# Designing a minibinder for a strand edge on MJ0365

How do you grip a surface that mixes exposed backbone, greasy side chains and charges of both signs? Backbone groups need hydrogen-bond partners, hydrocarbon prefers to be covered, and charges resist losing their water. This site on MJ0365, an uncharacterized protein from Methanocaldococcus jannaschii, presents all three where a strand runs beside a helix.

Target sequence: MAKAIIDIETTGLNPMEHRIVAIGVKLGDRDIILMDESEYYLLVNFWDTVEKEGIEKIIGFNIDFDWQFLKLRSLYHRLKIKHFRKYQGRVDLRQILNGSGGQYRKGTKLVDYCRFLGIDVPEDDANGSEIPELWEKFEEEGDEEAKRKICEHLKRDLERTWELYKILVDCGLIEE

Starting binder, 64 residues: MKEEDIRILSMRFVFEGDKAKFVVFFRFGDDLYVVIFEVPDKDFGELFSKKFKDAVKEIKERYR

This is the structural model for those sequences.
Amino acid sequence: MAKAIIDIETTGLNPMEHRIVAIGVKLGDRDIILMDESEYYLLVNFWDTVEKEGIEKIIGFNIDFDWQFLKLRSLYHRLKIKHFRKYQGRVDLRQILNGSGGQYRKGTKLVDYCRFLGIDVPEDDANGSEIPELWEKFEEEGDEEAKRKICEHLKRDLERTWELYKILVDCGLIEE
Amino acid sequence: MKEEDIRILSMRFVFEGDKAKFVVFFRFGDDLYVVIFEVPDKDFGELFSKKFKDAVKEIKERYR
């Protein structure tokens, strides 16, 4: 059974009004990052990756945000999807760290937990809230440097999420 | 240097071991192109734009 760290970049927060522009997938020590001008082809390539890699579980920080986008944008494009069921198919690191009972802790970000736990967070990095606005501007301009910056941001967040996941497994907050 | 009429359509990056492979599908003028590179992972940040720009320059020289 393969599990993957998933992170996406979007043009906004509401999947009924905004699109996915990039998807990062971490499978152990291999990172796959997909970007496409066409959201349709982006999602086709993502679901092809899921099938070919045999991904049965997705892991992320606030993965329910990513899952809502993947689900609703795929529905909009009439695409066949794999259903990653809550708890059995999705592991939400933010939910584990904030506790049960719903949406929690306004403002707490992946980088905040990384700093708390000693996971490397270079000072020159923009926080995640700043990157989507920059990426929307760069995407409209078609700049290959904007795409490189998106790629490296996703790669870094996949690494941070993986490191956080390993700590949670090692300390017993996640069983596997 | 003018990069008018260049539009990146699709990109796929695979980072594994110490290597970074990237596939870039792009439009230049009315034509579609693909470039494929593999570089050391540690050099990706420095080499991605250079490799892409060199490929565009070579295409310009071939078809001017």

The binder lays its first strand along the target's strand and rests its helix against the target's helix. Each design makes replacements in the running best binder. All structures and binding changes here are computed, not measured.

## Design 1: M11I+R12K+F44Y+G45K

On the binder's strand, M11 touches target M35 and K147, and R12 touches target L34. On its helix, F44 meets target R148, C151 and E152, while G45's backbone hydrogen-bonds to E152. Do these replacements improve or worsen binding?

Result: Neither; the prediction looks neutral, so the start remains the running best.

Y44 hydrogen-bonds to target E152 and K45 forms a salt bridge with it, but Y44 leaves C151 and I11 loses side-chain contact with target M35. Gains and losses may cancel.

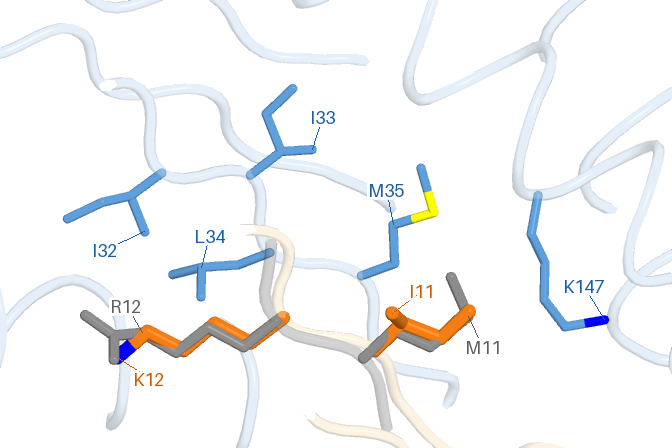
M11I+R12K beside target I32, L34, M35 and K147, with old side chains gray, new ones orange and target residues blue. Throughout, dashed lines are the polar contacts of just the one model drawn; the description keeps to bonds found in a majority of the models.

## Design 2: I8V+S10A+F13M+S49K

Binder strand residue I8 touches target E144, and F13 covers target I33, M35 and C151. S10 and helix residue S49 hydrogen-bond to target D36 and E145, respectively. Does this set tend to improve or spoil binding?

Result: It tends to improve predicted binding, and becomes the running best.

V8's backbone gains hydrogen bonds to target D143 and K147, and M13 retains target I33 and C151. A10 and K49 touch the serines' former partners without hydrogen bonds. Smaller side chains may let the strand settle closer, though no replacement is tested alone.

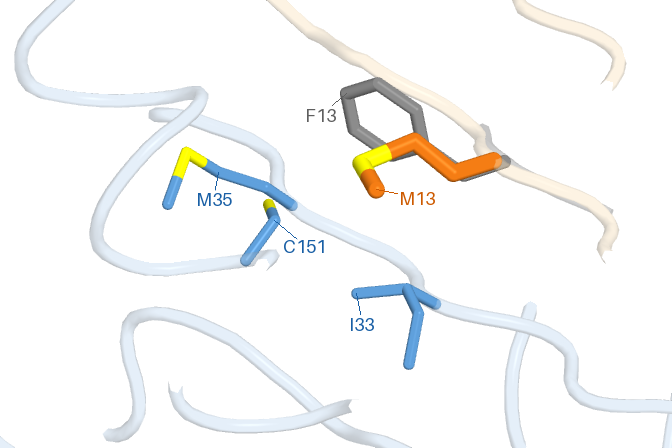
F13M with target I33, M35 and C151.

## Design 3: M11I+F44Y+G45K

Binder M11 now leans on target R148, which G45 only grazes, and F44 touches target E152 and K155. Would swapping these three be an upgrade?

Result: Yes, a slight predicted upgrade, and the new running best.

I11 nestles against target M35, K147 and C151, plausibly a good fit for a branched hydrocarbon. Y44 and K45 both touch target E152. These replacements looked neutral alongside R12K in the starting binder, so context seems to matter.

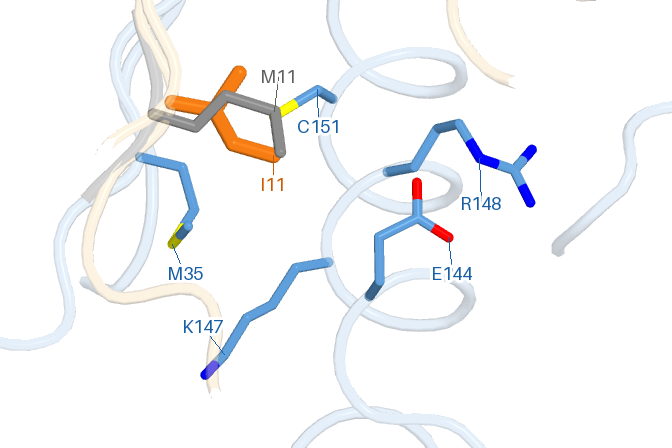
M11I among target M35, K147, R148 and C151.

## Design 4: E4P+R12K+K19R+L47G

Binder R12 touches target L34. E4 in a loop, K19 on the second strand and L47 in the helix have no lasting target contacts. Does binding improve or worsen?

Result: Predicted binding worsens greatly.

K12 still touches target L34, but V8 loses contacts with target D143 and E144. Glycine may weaken the helix, or proline may redirect the chain leading into the strand.

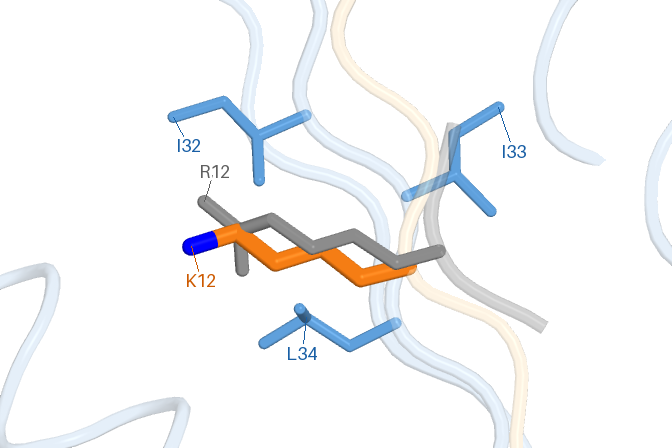
R12K beside target I32, I33 and L34.

## Design 5: L9Y+I11V+K49E+F52K

Binder L9 and I11 pair with the backbone of target E37 and M35, while K49 and F52 rest on target R148 and E144. Is this combination likely to help or spoil binding?

Result: It is predicted to spoil it badly.

The binder has no reliable placement, so its new contacts are unknown. Shrinking I11 and putting a charge in place of F52 may remove useful nonpolar surface.

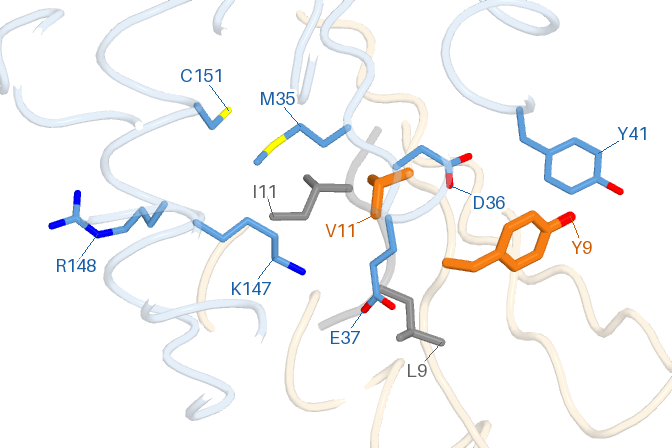
I11V+L9Y with target M35, E37, K147 and C151.

## Design 6: V8H+M13I+F48R+F52N

Binder V8 touches target E144 and K147, and M13 touches target I33 and C151. The F48 and F52 rings lie against target R148 and E144. Suppose all four change: is that an upgrade?

Result: No, a large predicted downgrade.

No dependable bound arrangement emerges. Losing both helix rings is a plausible cause, since they can cover the carbon stems of charged side chains, but the strand changes could contribute.

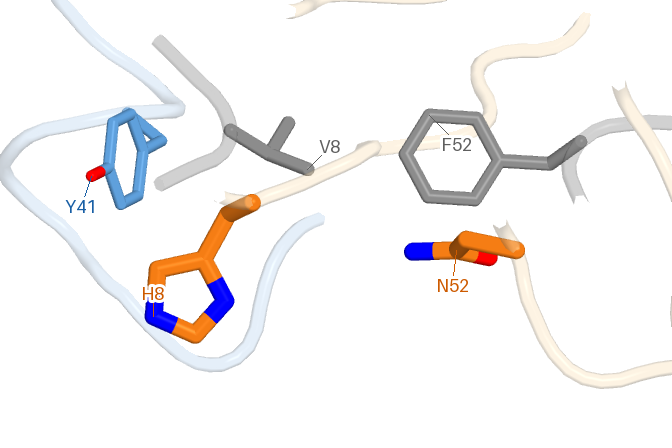
V8H+F52N with target Y41, the earlier binder overlaid on the new placement.

## Design 7: A10F+V14F+Y44H+F48D

On the binder's strand, A10 and V14 touch target D36 and R30. On its helix, Y44 and F48 touch target E152 and R148. Is binding better or worse afterward?

Result: Far worse, by prediction.

The binder's position becomes uncertain. Bulky rings may crowd the paired strands, while aspartate at 48 offers little packing surface and suits helices poorly.

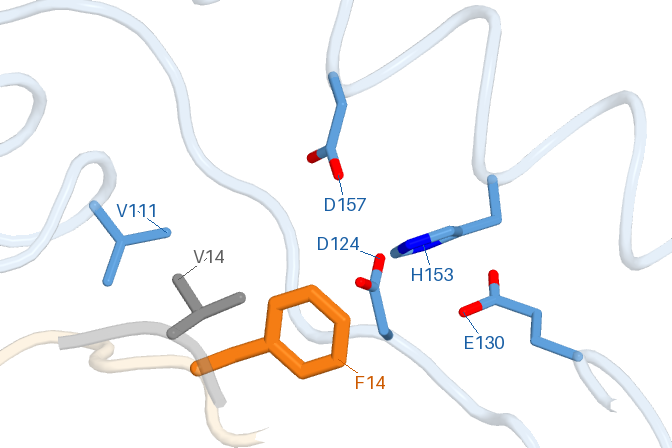
V14F with target V111, D124 and H153, the earlier binder overlaid on the new placement.

## Design 8: V14T+Y44N+F52H

Binder V14, Y44 and F52 contact target R30, E152 and E144, respectively. Do more polar side chains here tend to improve or spoil binding?

Result: They spoil modelled binding severely.

There is no trustworthy complex to inspect. Although these target partners are all charged, they may be better served by broad packing surfaces than by small polar groups.

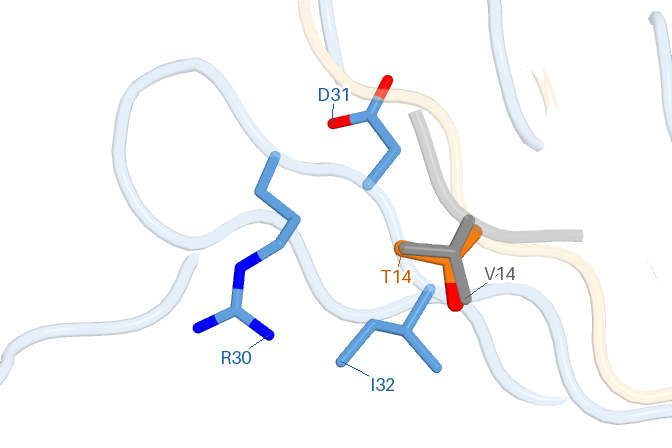
V14T near target R30, D31 and I32.

## Design 9: V8I+A10S+I11K+K49S

Binder V8, A10 and K49, which touch target E144, D36 and R148, revert to their starting identities. I11, against target M35, K147 and C151, becomes lysine. Would this be an upgrade?

Result: No, a steep computed downgrade.

The binder cannot be placed with confidence. Lysine at 11 would bring positive charge into a greasy spot beside target K147, though the reversions also undo much of design 2.

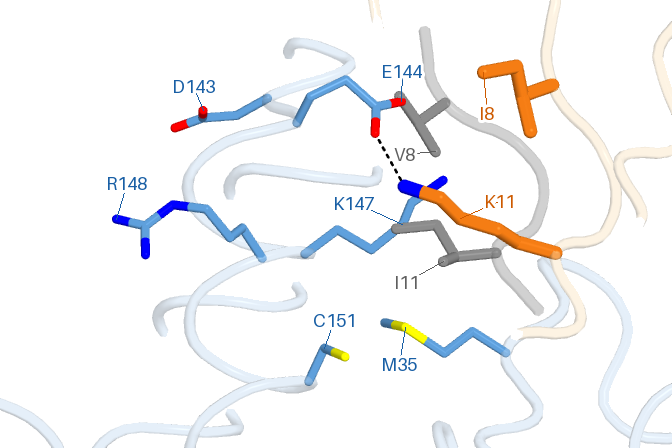
I11K+V8I with target M35, E144, K147 and C151.

## Design 10: I6L+D30K+D54E

Binder I6, early in the strand, grazes target D143. Its loop residue D30 and helix residue D54 make no persistent target contact. Do the replacements improve or worsen binding?

Result: They worsen predicted binding.

L6 brushes target E144, V8's backbone bond shifts from target D143 to E144, and Y44 leaves target E152. These indirect shifts do not identify a cause.

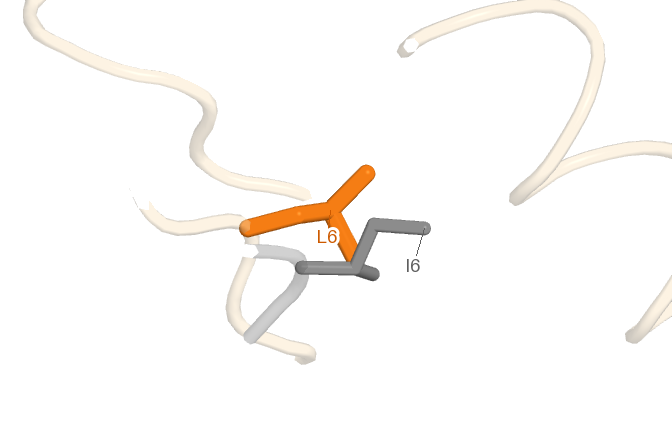
I6L, with no target residue near enough to draw.

## Design 11: V24T+F48Y+E58K

Binder F48 lies against target R148, while V24 on the second strand and E58 on the helix have no regular target partner. Does this set tend to help or hurt?

Result: It seems to do neither in the prediction, and is not kept.

Y48 preserves the contact with target R148, suggesting that this ring can accommodate a hydroxyl. T24 and K58 remain unengaged.

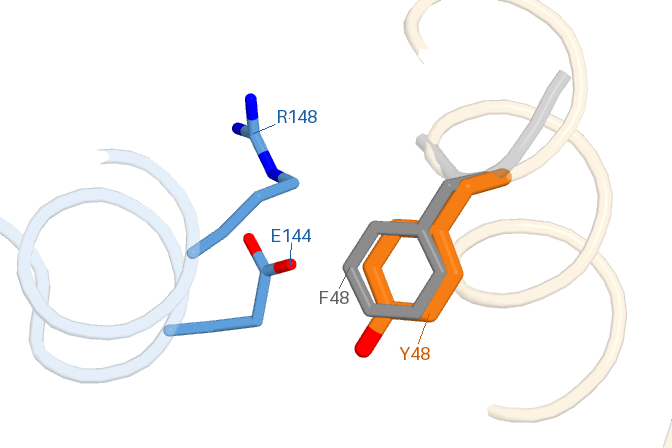
F48Y beside target E144 and R148.

## Design 12: A10G+K49E+A55S

Binder A10 touches target D36, K49 sits against the similarly charged target R148, and helix residue A55 lacks a stable target contact. Suppose these are swapped: an upgrade?

Result: No, a major downgrade in expected binding.

G10 only skims target M35 and D36. E49 grazes target E144 and forms no salt bridge with R148. Glycine may loosen the strand, and glutamate may be unwelcome near the target's acids.

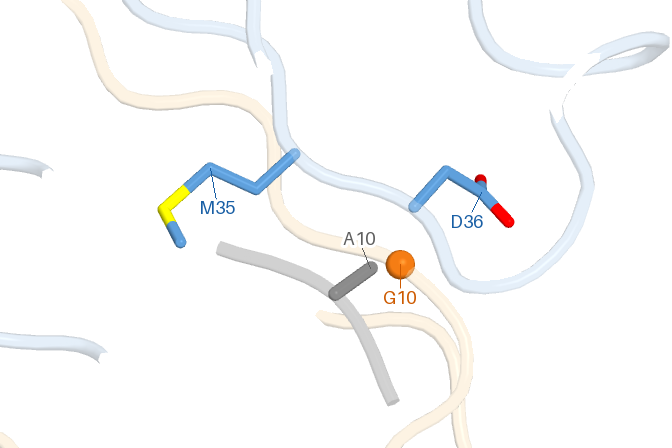
A10G opposite target M35 and D36.

## Design 13: R12K+M13E+F28Y+F48Y

Binder M13 covers target I33 and C151, while R12 and F48 touch target L34 and R148. F28, on the binder's second strand, has no steady partner across the interface. Does binding improve or worsen?

Result: It is predicted to worsen.

K12 and Y48 hold their contacts. E13 keeps methionine's neighbors and adds a salt bridge to target R148, but that may not repay stripping water from a carboxylate. V8 and I11 also lose packing against target K147.

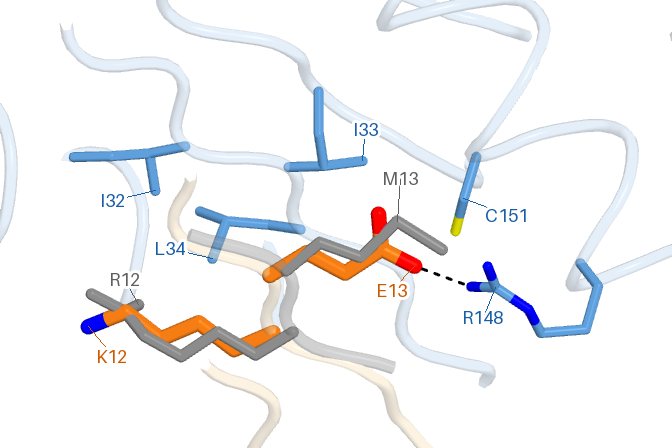
M13E+R12K with target I33, L34, R148 and C151.

## Design 14: R12K+F22I+F48Y+E61K

Binder R12 and F48 again start against target L34 and R148. F22 on the second strand and E61 on the helix make no sustained target contact. Does this tend to improve or spoil binding?

Result: It tends to improve computed binding slightly, and becomes the running best.

K12 and Y48 keep the same partners, while I22 and K61 gain none. The contacts do not explain the gain.

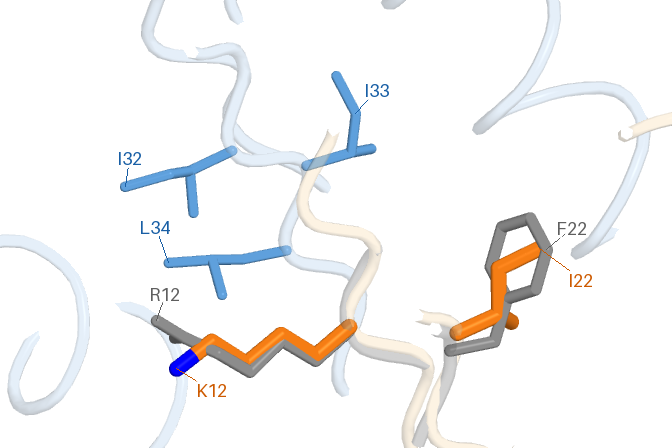
R12K+F22I with target I32, I33 and L34.

## Design 15: I11M+F37I+D41L+E58K

Binder I11 touches target M35, K147 and C151, and loop residue D41 brushes target K155. The binder's third-strand F37 and helical E58 lack regular target contacts. Would replacing them be an upgrade?

Result: No, more of a wash in predicted binding, so the running best stands.

M11 keeps target M35 and C151 and trades K147 for R148. Either hydrophobic side chain seems workable here.

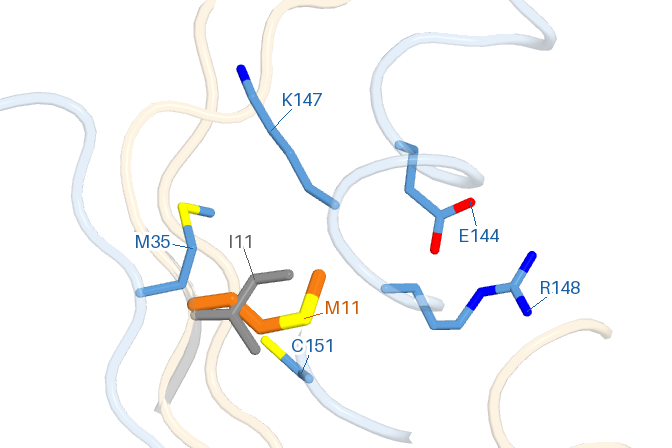
I11M among target M35, K147, R148 and C151.

## Design 16: V8T+L9S+Y48H

Binder V8 rests on target E144 and K147, L9 pairs with the backbone of target E37, and Y48 touches target R148. Do these polar replacements strengthen or weaken binding?

Result: They weaken modelled binding.

T8 hydrogen-bonds to target E144 and K147, and S9 and H48 retain the old contacts, but I11 loses target C151. The new bonds compete with water and may not offset reduced packing.

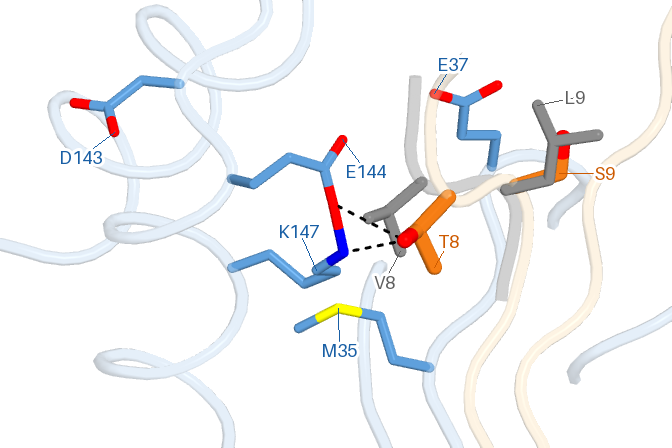
V8T+L9S near target E37, E144 and K147.

## Design 17: K12Q+Y44K+Y48F+D54E

Binder Y44 spans target E152 and K155, K12 and Y48 touch target L34 and R148, and D54 has no lasting target partner. Is this set apt to improve or spoil binding?

Result: It is expected to spoil it badly.

No convincing placement is found. Phenylalanine at 48 served in earlier running bests, so suspicion falls elsewhere, particularly on exchanging the ring at 44 for a positive charge near target K155.

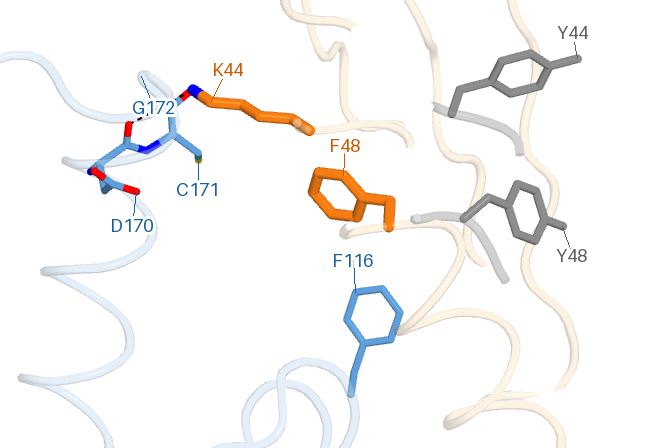
Y44K+Y48F with target F116, D170 and C171, the earlier binder overlaid on the new placement.

## Design 18: I6D+K12M+F15R

Binder F15 pairs with the backbone of target D31 and lies against D31 and K155. I6 grazes target D143, and K12 touches target L34. Suppose all three go: is that an upgrade?

Result: No, a large predicted downgrade.

The bound geometry is unresolved. Arginine near target K155 and aspartate near target D143 could each introduce repulsion while removing hydrophobic surface.

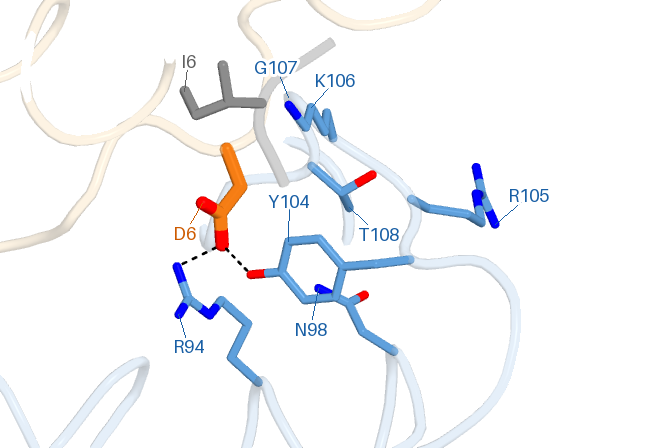
I6D with target R94, R105 and K106, the earlier binder overlaid on the new placement.

## Design 19: E3D+I6L+R64Q

Binder E3 and R64 occupy terminal loops without steady target contacts, and I6 skims target D143. Does binding improve or worsen?

Result: Neither; it is predicted to be about the same, and the replacements are dropped.

L6 brushes target D143 just as lightly, suggesting that these peripheral changes matter little.

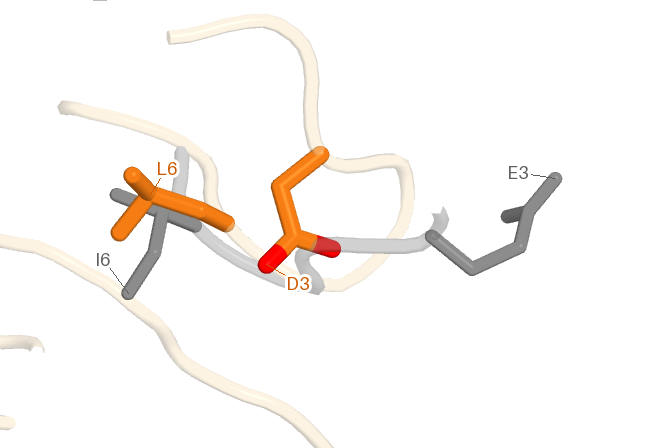
I6L+E3D, with no target residue near enough to draw.

## The final binder

The overall best is design 14, which also carries the replacements from designs 2 and 3. Its predicted binding is far better than the start's, and its interface is confidently modelled.

Final sequence: MKEEDIRVLAIKMVFEGDKAKIVVFFRFGDDLYVVIFEVPDKDYKELYKKKFKDAVKEIKKRYR

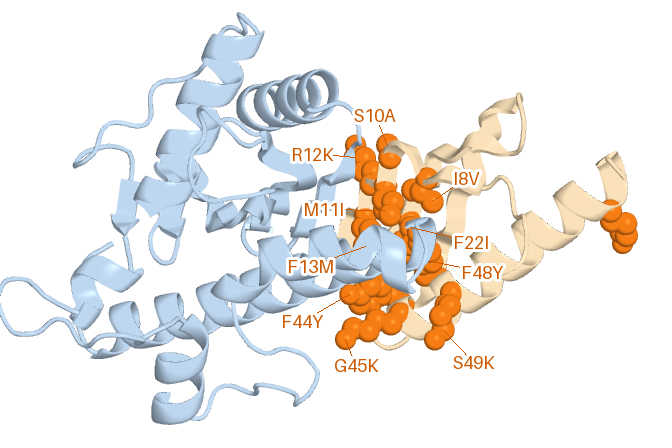
The final complex, with the target pale blue, the binder pale orange and side chains that differ from the start as orange spheres.

## What this target wants

The predictions favor a binder strand whose positions 9, 11, 13 and 15 pair with the backbone of target E37, M35, I33 and D31. They favor valine at 8, alanine at 10, isoleucine or methionine at 11, methionine at 13 and phenylalanine at 15, with 11 and 13 covering the target's nonpolar I33, M35 and C151.

On the binder's helix, they favor phenylalanine or tyrosine at 44 and 48 and phenylalanine at 52, against target E152, R148 and E144. Lysines fit at 45 and 49.

Because the replacements come in groups, these preferences are inferences. The predictions argue against charges at binder positions 11, 13 and 15, new glycines in the strand or helix, and trading the helix rings for charged or small polar side chains, even opposite a charged target residue.